Scientist: The target is the bacterial ribosomal silencing factor RsfS: MPVSTHDLLEAAVAGAAEKIGLNTTVLYCGELIDAFDALVIVSGRNDRQVRAIAEEIERLGQLQGRKTLREEGWSDGRWVALDYGDVIVHVFEEEAREYYDLEHLWSAAPTYRP

The starting minibinder is: SIEELKEEFEETVEEAKEAMENGGDEEEIQNLLRELFQLAFELYAAALRDGSESLPEIVEFIKEAVAEVENR

Backbone model:
Amino acid sequence: MPVSTHDLLEAAVAGAAEKIGLNTTVLYCGELIDAFDALVIVSGRNDRQVRAIAEEIERLGQLQGRKTLREEGWSDGRWVALDYGDVIVHVFEEEAREYYDLEHLWSAAPTYRP
Amino acid sequence: SIEELKEEFEETVEEAKEAMENGGDEEEIQNLLRELFQLAFELYAAALRDGSESLPEIVEFIKEAVAEVENR
Repeated sequence: MPVSTHDLLEAAVAGAAEKIGLNTTVLYCGELIDAFDALVIVSGRNDRQVRAIAEEIERLGQLQGRKTLREEGWSDGRWVALDYGDVIVHVFEEEAREYYDLEHLWSAAPTYRP
Repeated sequence: SIEELKEEFEETVEEAKEAMENGGDEEEIQNLLRELFQLAFELYAAALRDGSESLPEIVEFIKEAVAEVENR
């Protein structure tokens, strides 16, 4: 895994921690698909915290010169997705994370829980 | 395309369900399940990058179909 990808993963984990994100989980998907290397999934308690977590992750990514290719879900705040290309960050409100259960889809991926 | 991937995914779902219902070969069923999840990964990635369909919509579509196969 490239150094830049590893550094972005650390930034995402740190940003989630800074905003007291819940249950941060890293999924290493590179052996399952070629389109990206890793997912970061984290929960916020409400839409304001979800946005705050996603904003802090973006801020730290920008300090590394990293910008998203695409973003989704800011206005609703139940599920914000930040697509960096190599790393995809998903910030969910707690109930949305349980409902969509994205982790089940990727259950074969090696997992890290900081 | 997302539409082509959805069609292929749905065909694979039906093939898997039919094989399980008709007492199909275990190796055939496992191959269909591997294909199903690979298509699900590709659908997820396409929705993420294309933006023509929202992530919640495509993940809901995948989740419901996978549940039908896993619960049958």

Colleague: All structures and binding effects here come from computation rather than measurement.

Scientist: Is this binder improved by L55W?

Colleague: It appears not; predicted binding worsens sharply. In the binder's third helix, L55 rests against target E72 and W79, and its backbone hydrogen-bonds to E72. The mutant cannot be placed reliably on the target, perhaps because tryptophan is too bulky here.

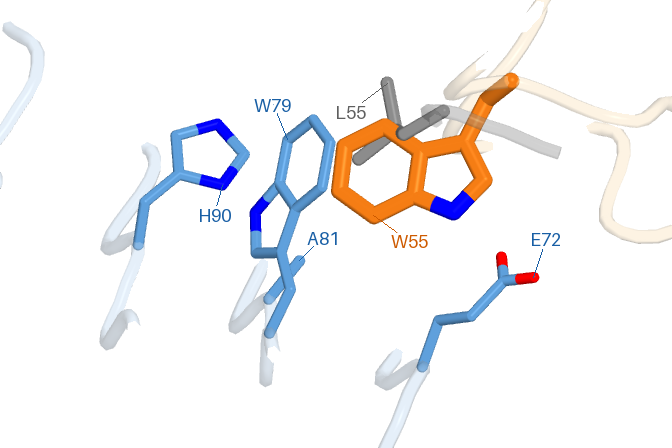
L55W near target E72, W79, A81 and H90, with the old side chain gray, the new one orange and target residues blue. Only one of the repeated predictions is pictured each time, with dashes for its possible hydrogen bonds; a bond that most other predictions lack is treated as absent in the text.

Scientist: Does the A45Y mutant bind more tightly or more loosely than the running best?

Colleague: More loosely, by prediction. A45, in the binder's second helix, only grazes target I33, A35 and F36. Tyrosine makes fuller contact with A35 and F36, but binder R49 loses its hydrogen bond to the A35 backbone. The large ring may disturb the fit along this target loop.

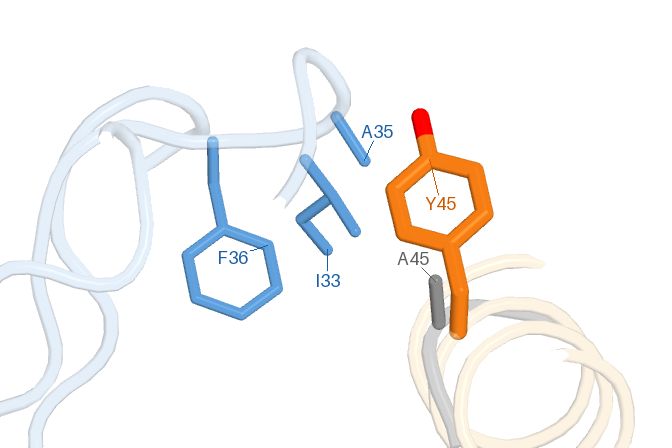
A45Y beside target I33, A35 and F36.

Scientist: Is binding lost with L48E?

Colleague: Yes, modelled binding declines steeply. L48, in the second helix, lies against target D83 and I88 and makes a backbone hydrogen bond to target R70. Glutamate leaves no dependable bound structure. A negative charge probably suits neither acidic D83 nor hydrophobic I88.

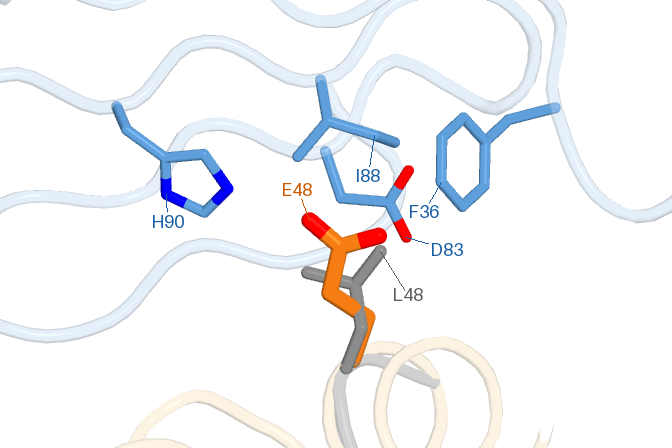
L48E laid onto the earlier design's pose, with target F36, D83, I88 and H90.

Scientist: Give me a verdict on S54P: tighter, looser or the same?

Colleague: Far looser, as computed. S54 sits in a binder loop and just brushes target E72, and the mutant has no convincing placement. So faint a contact doesn't explain the loss, though proline might restrict the backbone leading into the third helix.

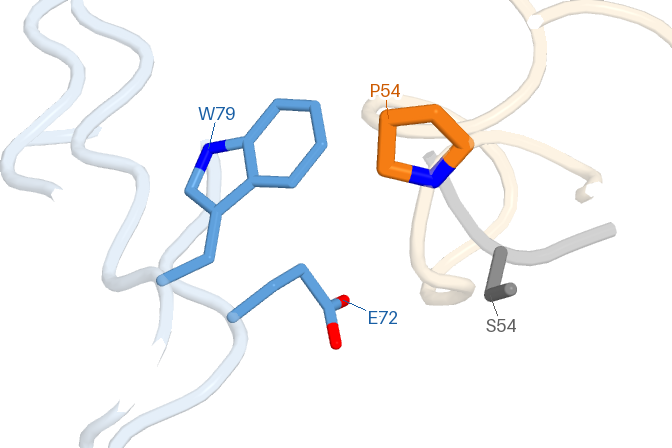
S54P with target E72 and W79.

Scientist: Could L48F give the binder a tighter hold?

Colleague: No, a looser hold is predicted. Phenylalanine keeps leucine's contacts and adds packing against target R70 and A81. Binder A45, I62 and E70 also gain contacts, but binder Y44 loses touch with target L102. The ring may shift the binder at the expense of a more useful interaction.

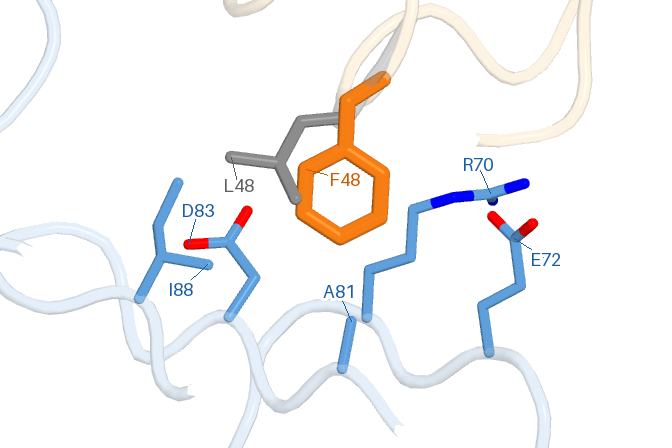
L48F among target R70, E72, A81, D83 and I88.

Scientist: Does L55V improve complementarity at the interface?

Colleague: No, predicted binding is much worse. Valine retains leucine's contacts with target E72 and W79, including the backbone hydrogen bond, and binder I62 now meets target L105. The contacts don't account for the drop; valine's shorter reach or lower helix preference might.

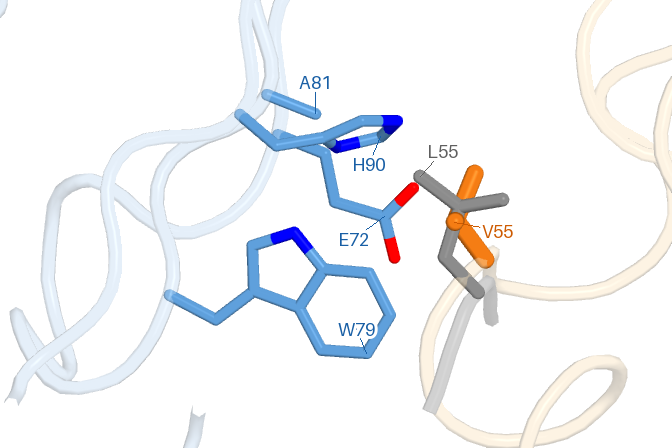
L55V near target E72, W79, A81 and H90.

Scientist: Is the binder improved by L55F?

Colleague: It appears not; computed binding falls a long way. The backbone bond to target E72 and the contact with W79 survive, but the ring trades packing against E72 for target H90, while binder I62 reaches target L105. A flat ring may fit less well than leucine in this design.

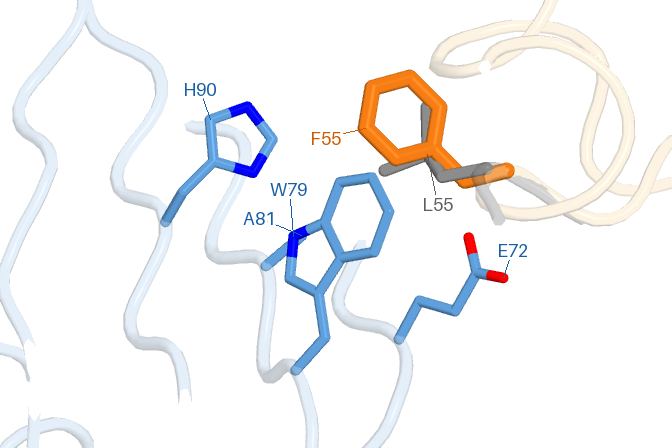
L55F near target E72, W79, A81 and H90.

Scientist: Would A45V bind more tightly or more loosely than the running best?

Colleague: More tightly, the predictions say, so A45V is carried forward. Where alanine hardly reached the target loop, valine nestles against its A35 and F36. Binder Y44 also gains packing with target I88, and binder E70 with target H104. Valine seems to fill the gap without costing the binder R49 hydrogen bond that tyrosine did.

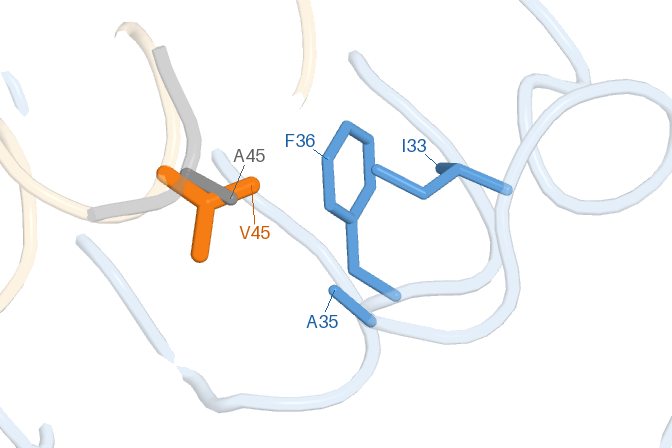
A45V beside target I33, A35 and F36.

Scientist: With A45V in place, is binding lost with L48F?

Colleague: Yes, predicted binding declines. The ring again adds packing with target R70 and A81. Binder Q38 and F41 pick up contacts, but F41 leaves target L105, and binder Y44 leaves target I88 and L102. Both L48F mutants lose that L102 contact, which suggests the extra bulk unsettles Y44.

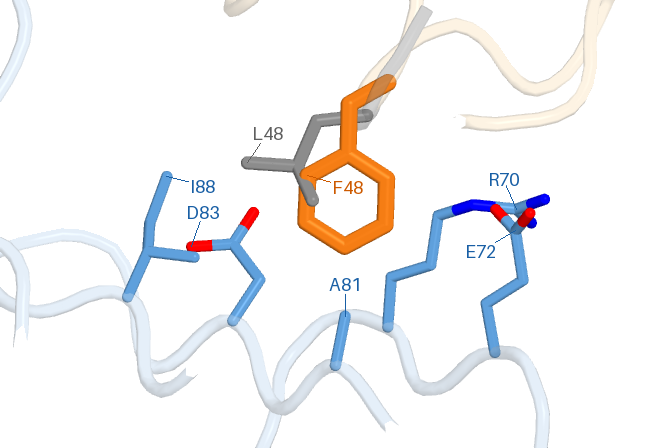
L48F in the A45V design, with target R70, E72, A81, D83 and I88.

Scientist: What is the verdict on Y44W: tighter, looser or the same?

Colleague: Much looser, as modelled. From the second helix, Y44 sits among target F36, L39, I88, H90, L102 and W106, and hydrogen-bonds to H90. Tryptophan touches the same residues but lacks that bond. This largely hydrophobic pocket appears to reward tyrosine's particular shape and hydroxyl.

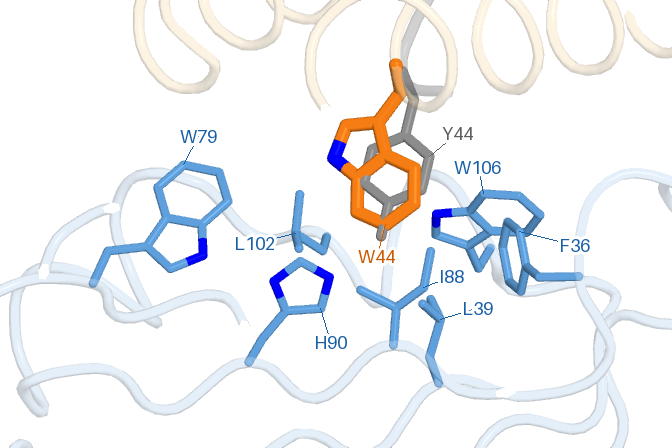
Y44W among target F36, L39, W79, I88, H90, L102 and W106.

Scientist: Could Y44V give a tighter hold on the target?

Colleague: No, the expected hold is far looser. Of tyrosine's target partners, valine reaches only W106, and the H90 hydrogen bond is gone. Contacts also shift at binder F41 and E42. The small side chain probably leaves most of the pocket empty.

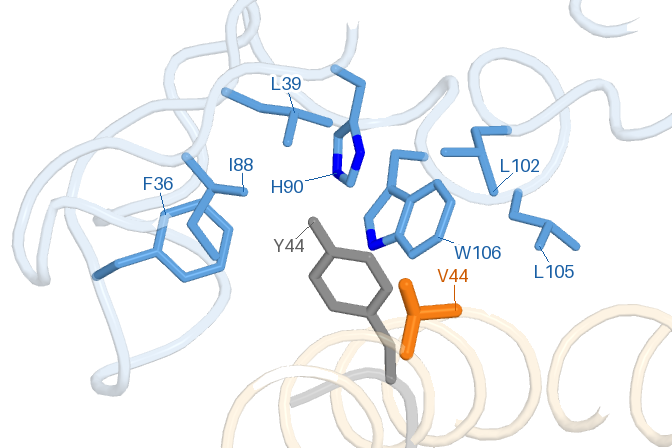
Y44V among target F36, L39, I88, H90, L102, L105 and W106.

Scientist: Does E70D improve the fit to the target?

Colleague: No, computed binding worsens. Near the end of the third helix, E70 leans on target H104 and hydrogen-bonds to it. Aspartate only skims that histidine, and binder V59 loses contact with target L102, although binder L55 regains packing with target E72. The charge is unchanged, so reach is the likely issue.

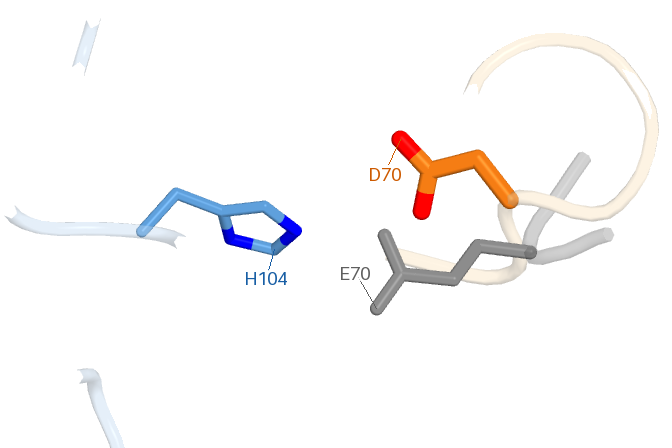
E70D next to target H104.

Scientist: Is the binder improved by L55F now that it carries A45V?

Colleague: It appears not; predicted binding hardly changes, and leucine stays. Phenylalanine keeps target W79 and adds H90, but drops the backbone bond to target E72. Binder I62 gains target L105, while binder Y44 loses packing with target I88 and H90. This mutation was very costly before A45V, so its effect seems to depend on context, in a way the contacts don't explain.

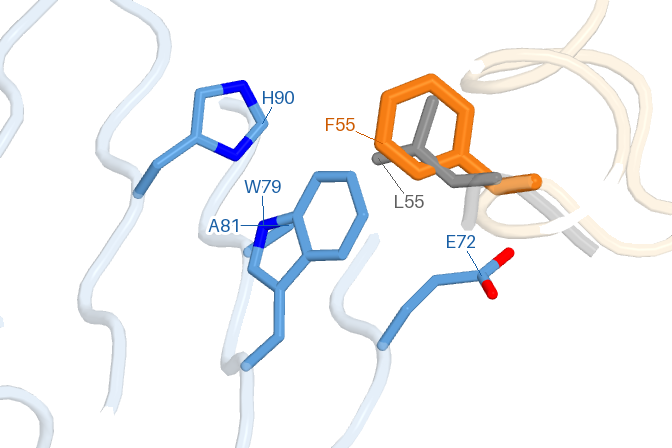
L55F in the A45V design, with target E72, W79, A81 and H90.

Scientist: Does the P56I mutant bind more tightly or more loosely?

Colleague: Far more loosely, by prediction. Early in the third helix, P56 sits against target W79 and Y100. Isoleucine keeps W79 but gives up Y100 for packing and a backbone hydrogen bond with target E72. Binder S54 also bonds to E72, while binder Y44 loses target I88. Proline's compact ring may suit the aromatic pair better, or help set the start of the helix.

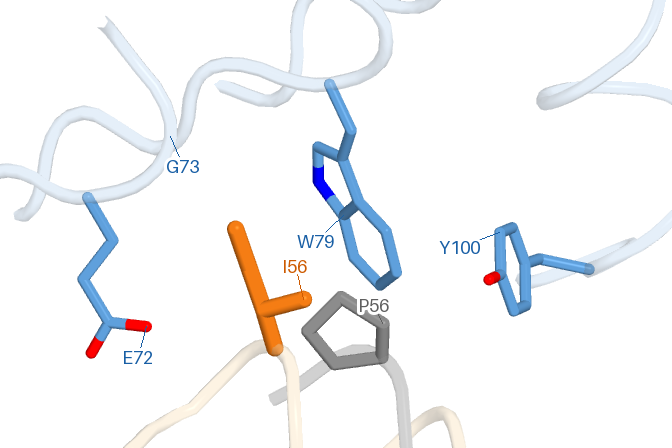
P56I with target E72, G73, W79 and Y100.

Scientist: Is binding lost with Y44L?

Colleague: Yes, modelled binding drops severely. No trustworthy bound arrangement emerges, so leucine's contacts are unknown. It has neither tyrosine's ring nor a hydroxyl for target H90, and alongside the valine and tryptophan mutants it suggests that hydrophobicity alone cannot satisfy this pocket.

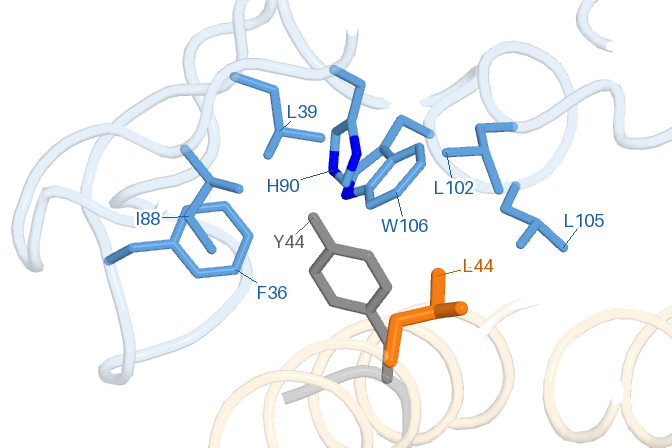
Y44L with target F36, L39, I88, H90, L102, L105 and W106.

Scientist: Your verdict on V59M: tighter, looser or the same?

Colleague: About the same in the predictions, so valine stays. From the third helix, V59 touches target W79, Y100 and L102. Methionine keeps W79 and L102 and exchanges Y100 for target L105, which looks like an even trade of hydrophobic contact.

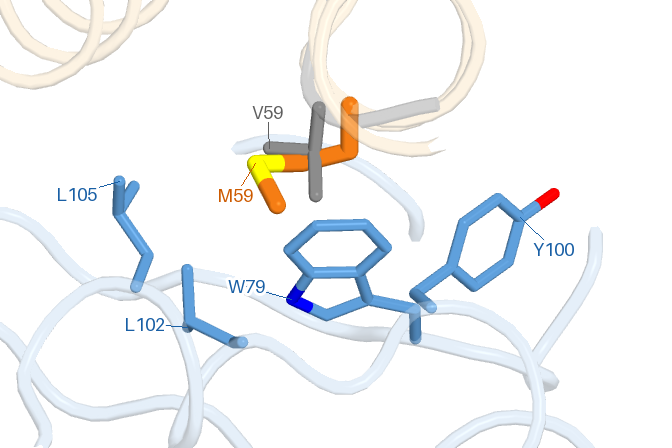
V59M among target W79, Y100, L102 and L105.

Scientist: Could F41Q give the binder a tighter hold?

Colleague: Yes, a tighter hold is predicted, and F41Q joins A45V in the running best. In the second helix, F41 lies against target L32, I33, L105 and W106. Glutamine lets go of L32 and I33, keeps the others, and hydrogen-bonds to the L105 backbone. Binder F37, Y44 and E60 gain packing with target H104, L105 and Y100, respectively. The new bond and snugger neighbours plausibly outweigh the lost ring.

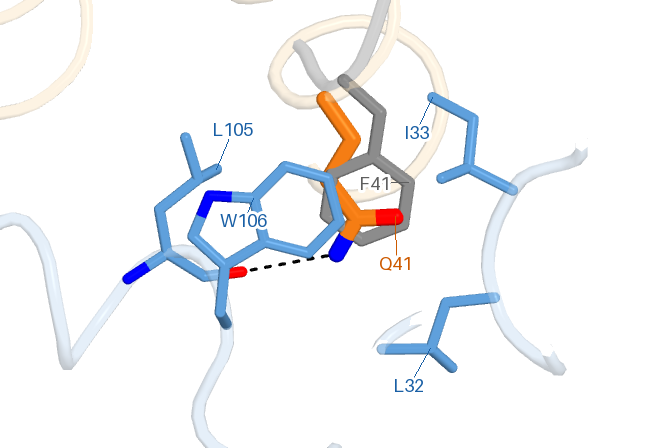
F41Q with target L32, I33, L105 and W106.

Scientist: Does L55G improve complementarity with the target?

Colleague: No, computed binding worsens greatly. Glycine keeps the backbone bond to target E72 but has no side chain to lay against W79. Binder L48 and E60 lose packing with target D83 and Y100, respectively, though binder V45 gains target I33. Lost packing and a more flexible helix could both contribute.

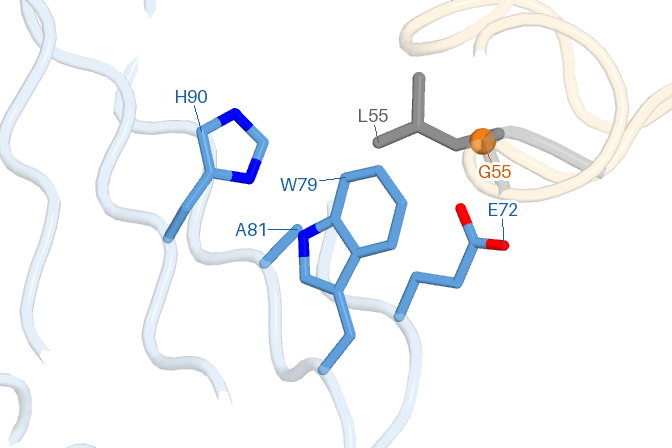
L55G near target E72, W79, A81 and H90.

Scientist: Is the binder improved by T12V?

Colleague: It appears not; predicted binding is about the same, and threonine stays. This position is in the binder's first helix, where neither side chain makes lasting contact with the target, which probably explains the indifference.

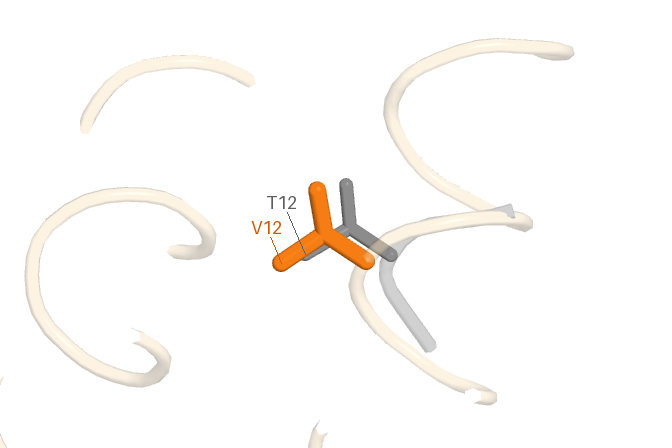
T12V, with no target residue close enough to be drawn.

Scientist: Which design is best overall?

Colleague: The one carrying F41Q and A45V. It is predicted to bind far better than the start, with a confidently modelled interface. Its sequence is: SIEELKEEFEETVEEAKEAMENGGDEEEIQNLLRELFQLAQELYVAALRDGSESLPEIVEFIKEAVAEVENR

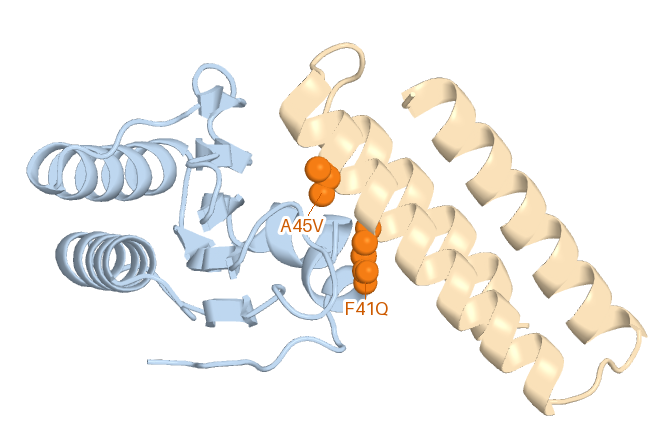
The final complex, with the target pale blue, the binder pale orange and the F41Q and A45V side chains as orange spheres.

Scientist: So what does this target want from a binder?

Colleague: The predictions favor closely sized side chains on the binder's second and third helices. On the second, they favor tyrosine at 44 to fill the pocket and bond to target H90, and leucine at 48 against target D83 and I88. They also favor a modest hydrophobic residue, valine, at 45 against target A35 and F36, and glutamine at 41 to reach the target's L105 backbone.

On the third helix, they favor leucine at 55 and proline at 56 against target W79, valine or methionine at 59, and glutamate at 70, long enough to reach target H104. Binder R49 forms a salt bridge with target D83, binder E60 and K63 hydrogen-bond to target Y99, and binder F37 rests on target H104 and L105, although no mutant tests these positions.

The predictions argue against replacing binder Y44 or P56, shortening E70, or placing tyrosine at 45, glutamate or phenylalanine at 48, or proline at 54. At 55 they disfavor glycine, valine and tryptophan, and phenylalanine is at best neutral.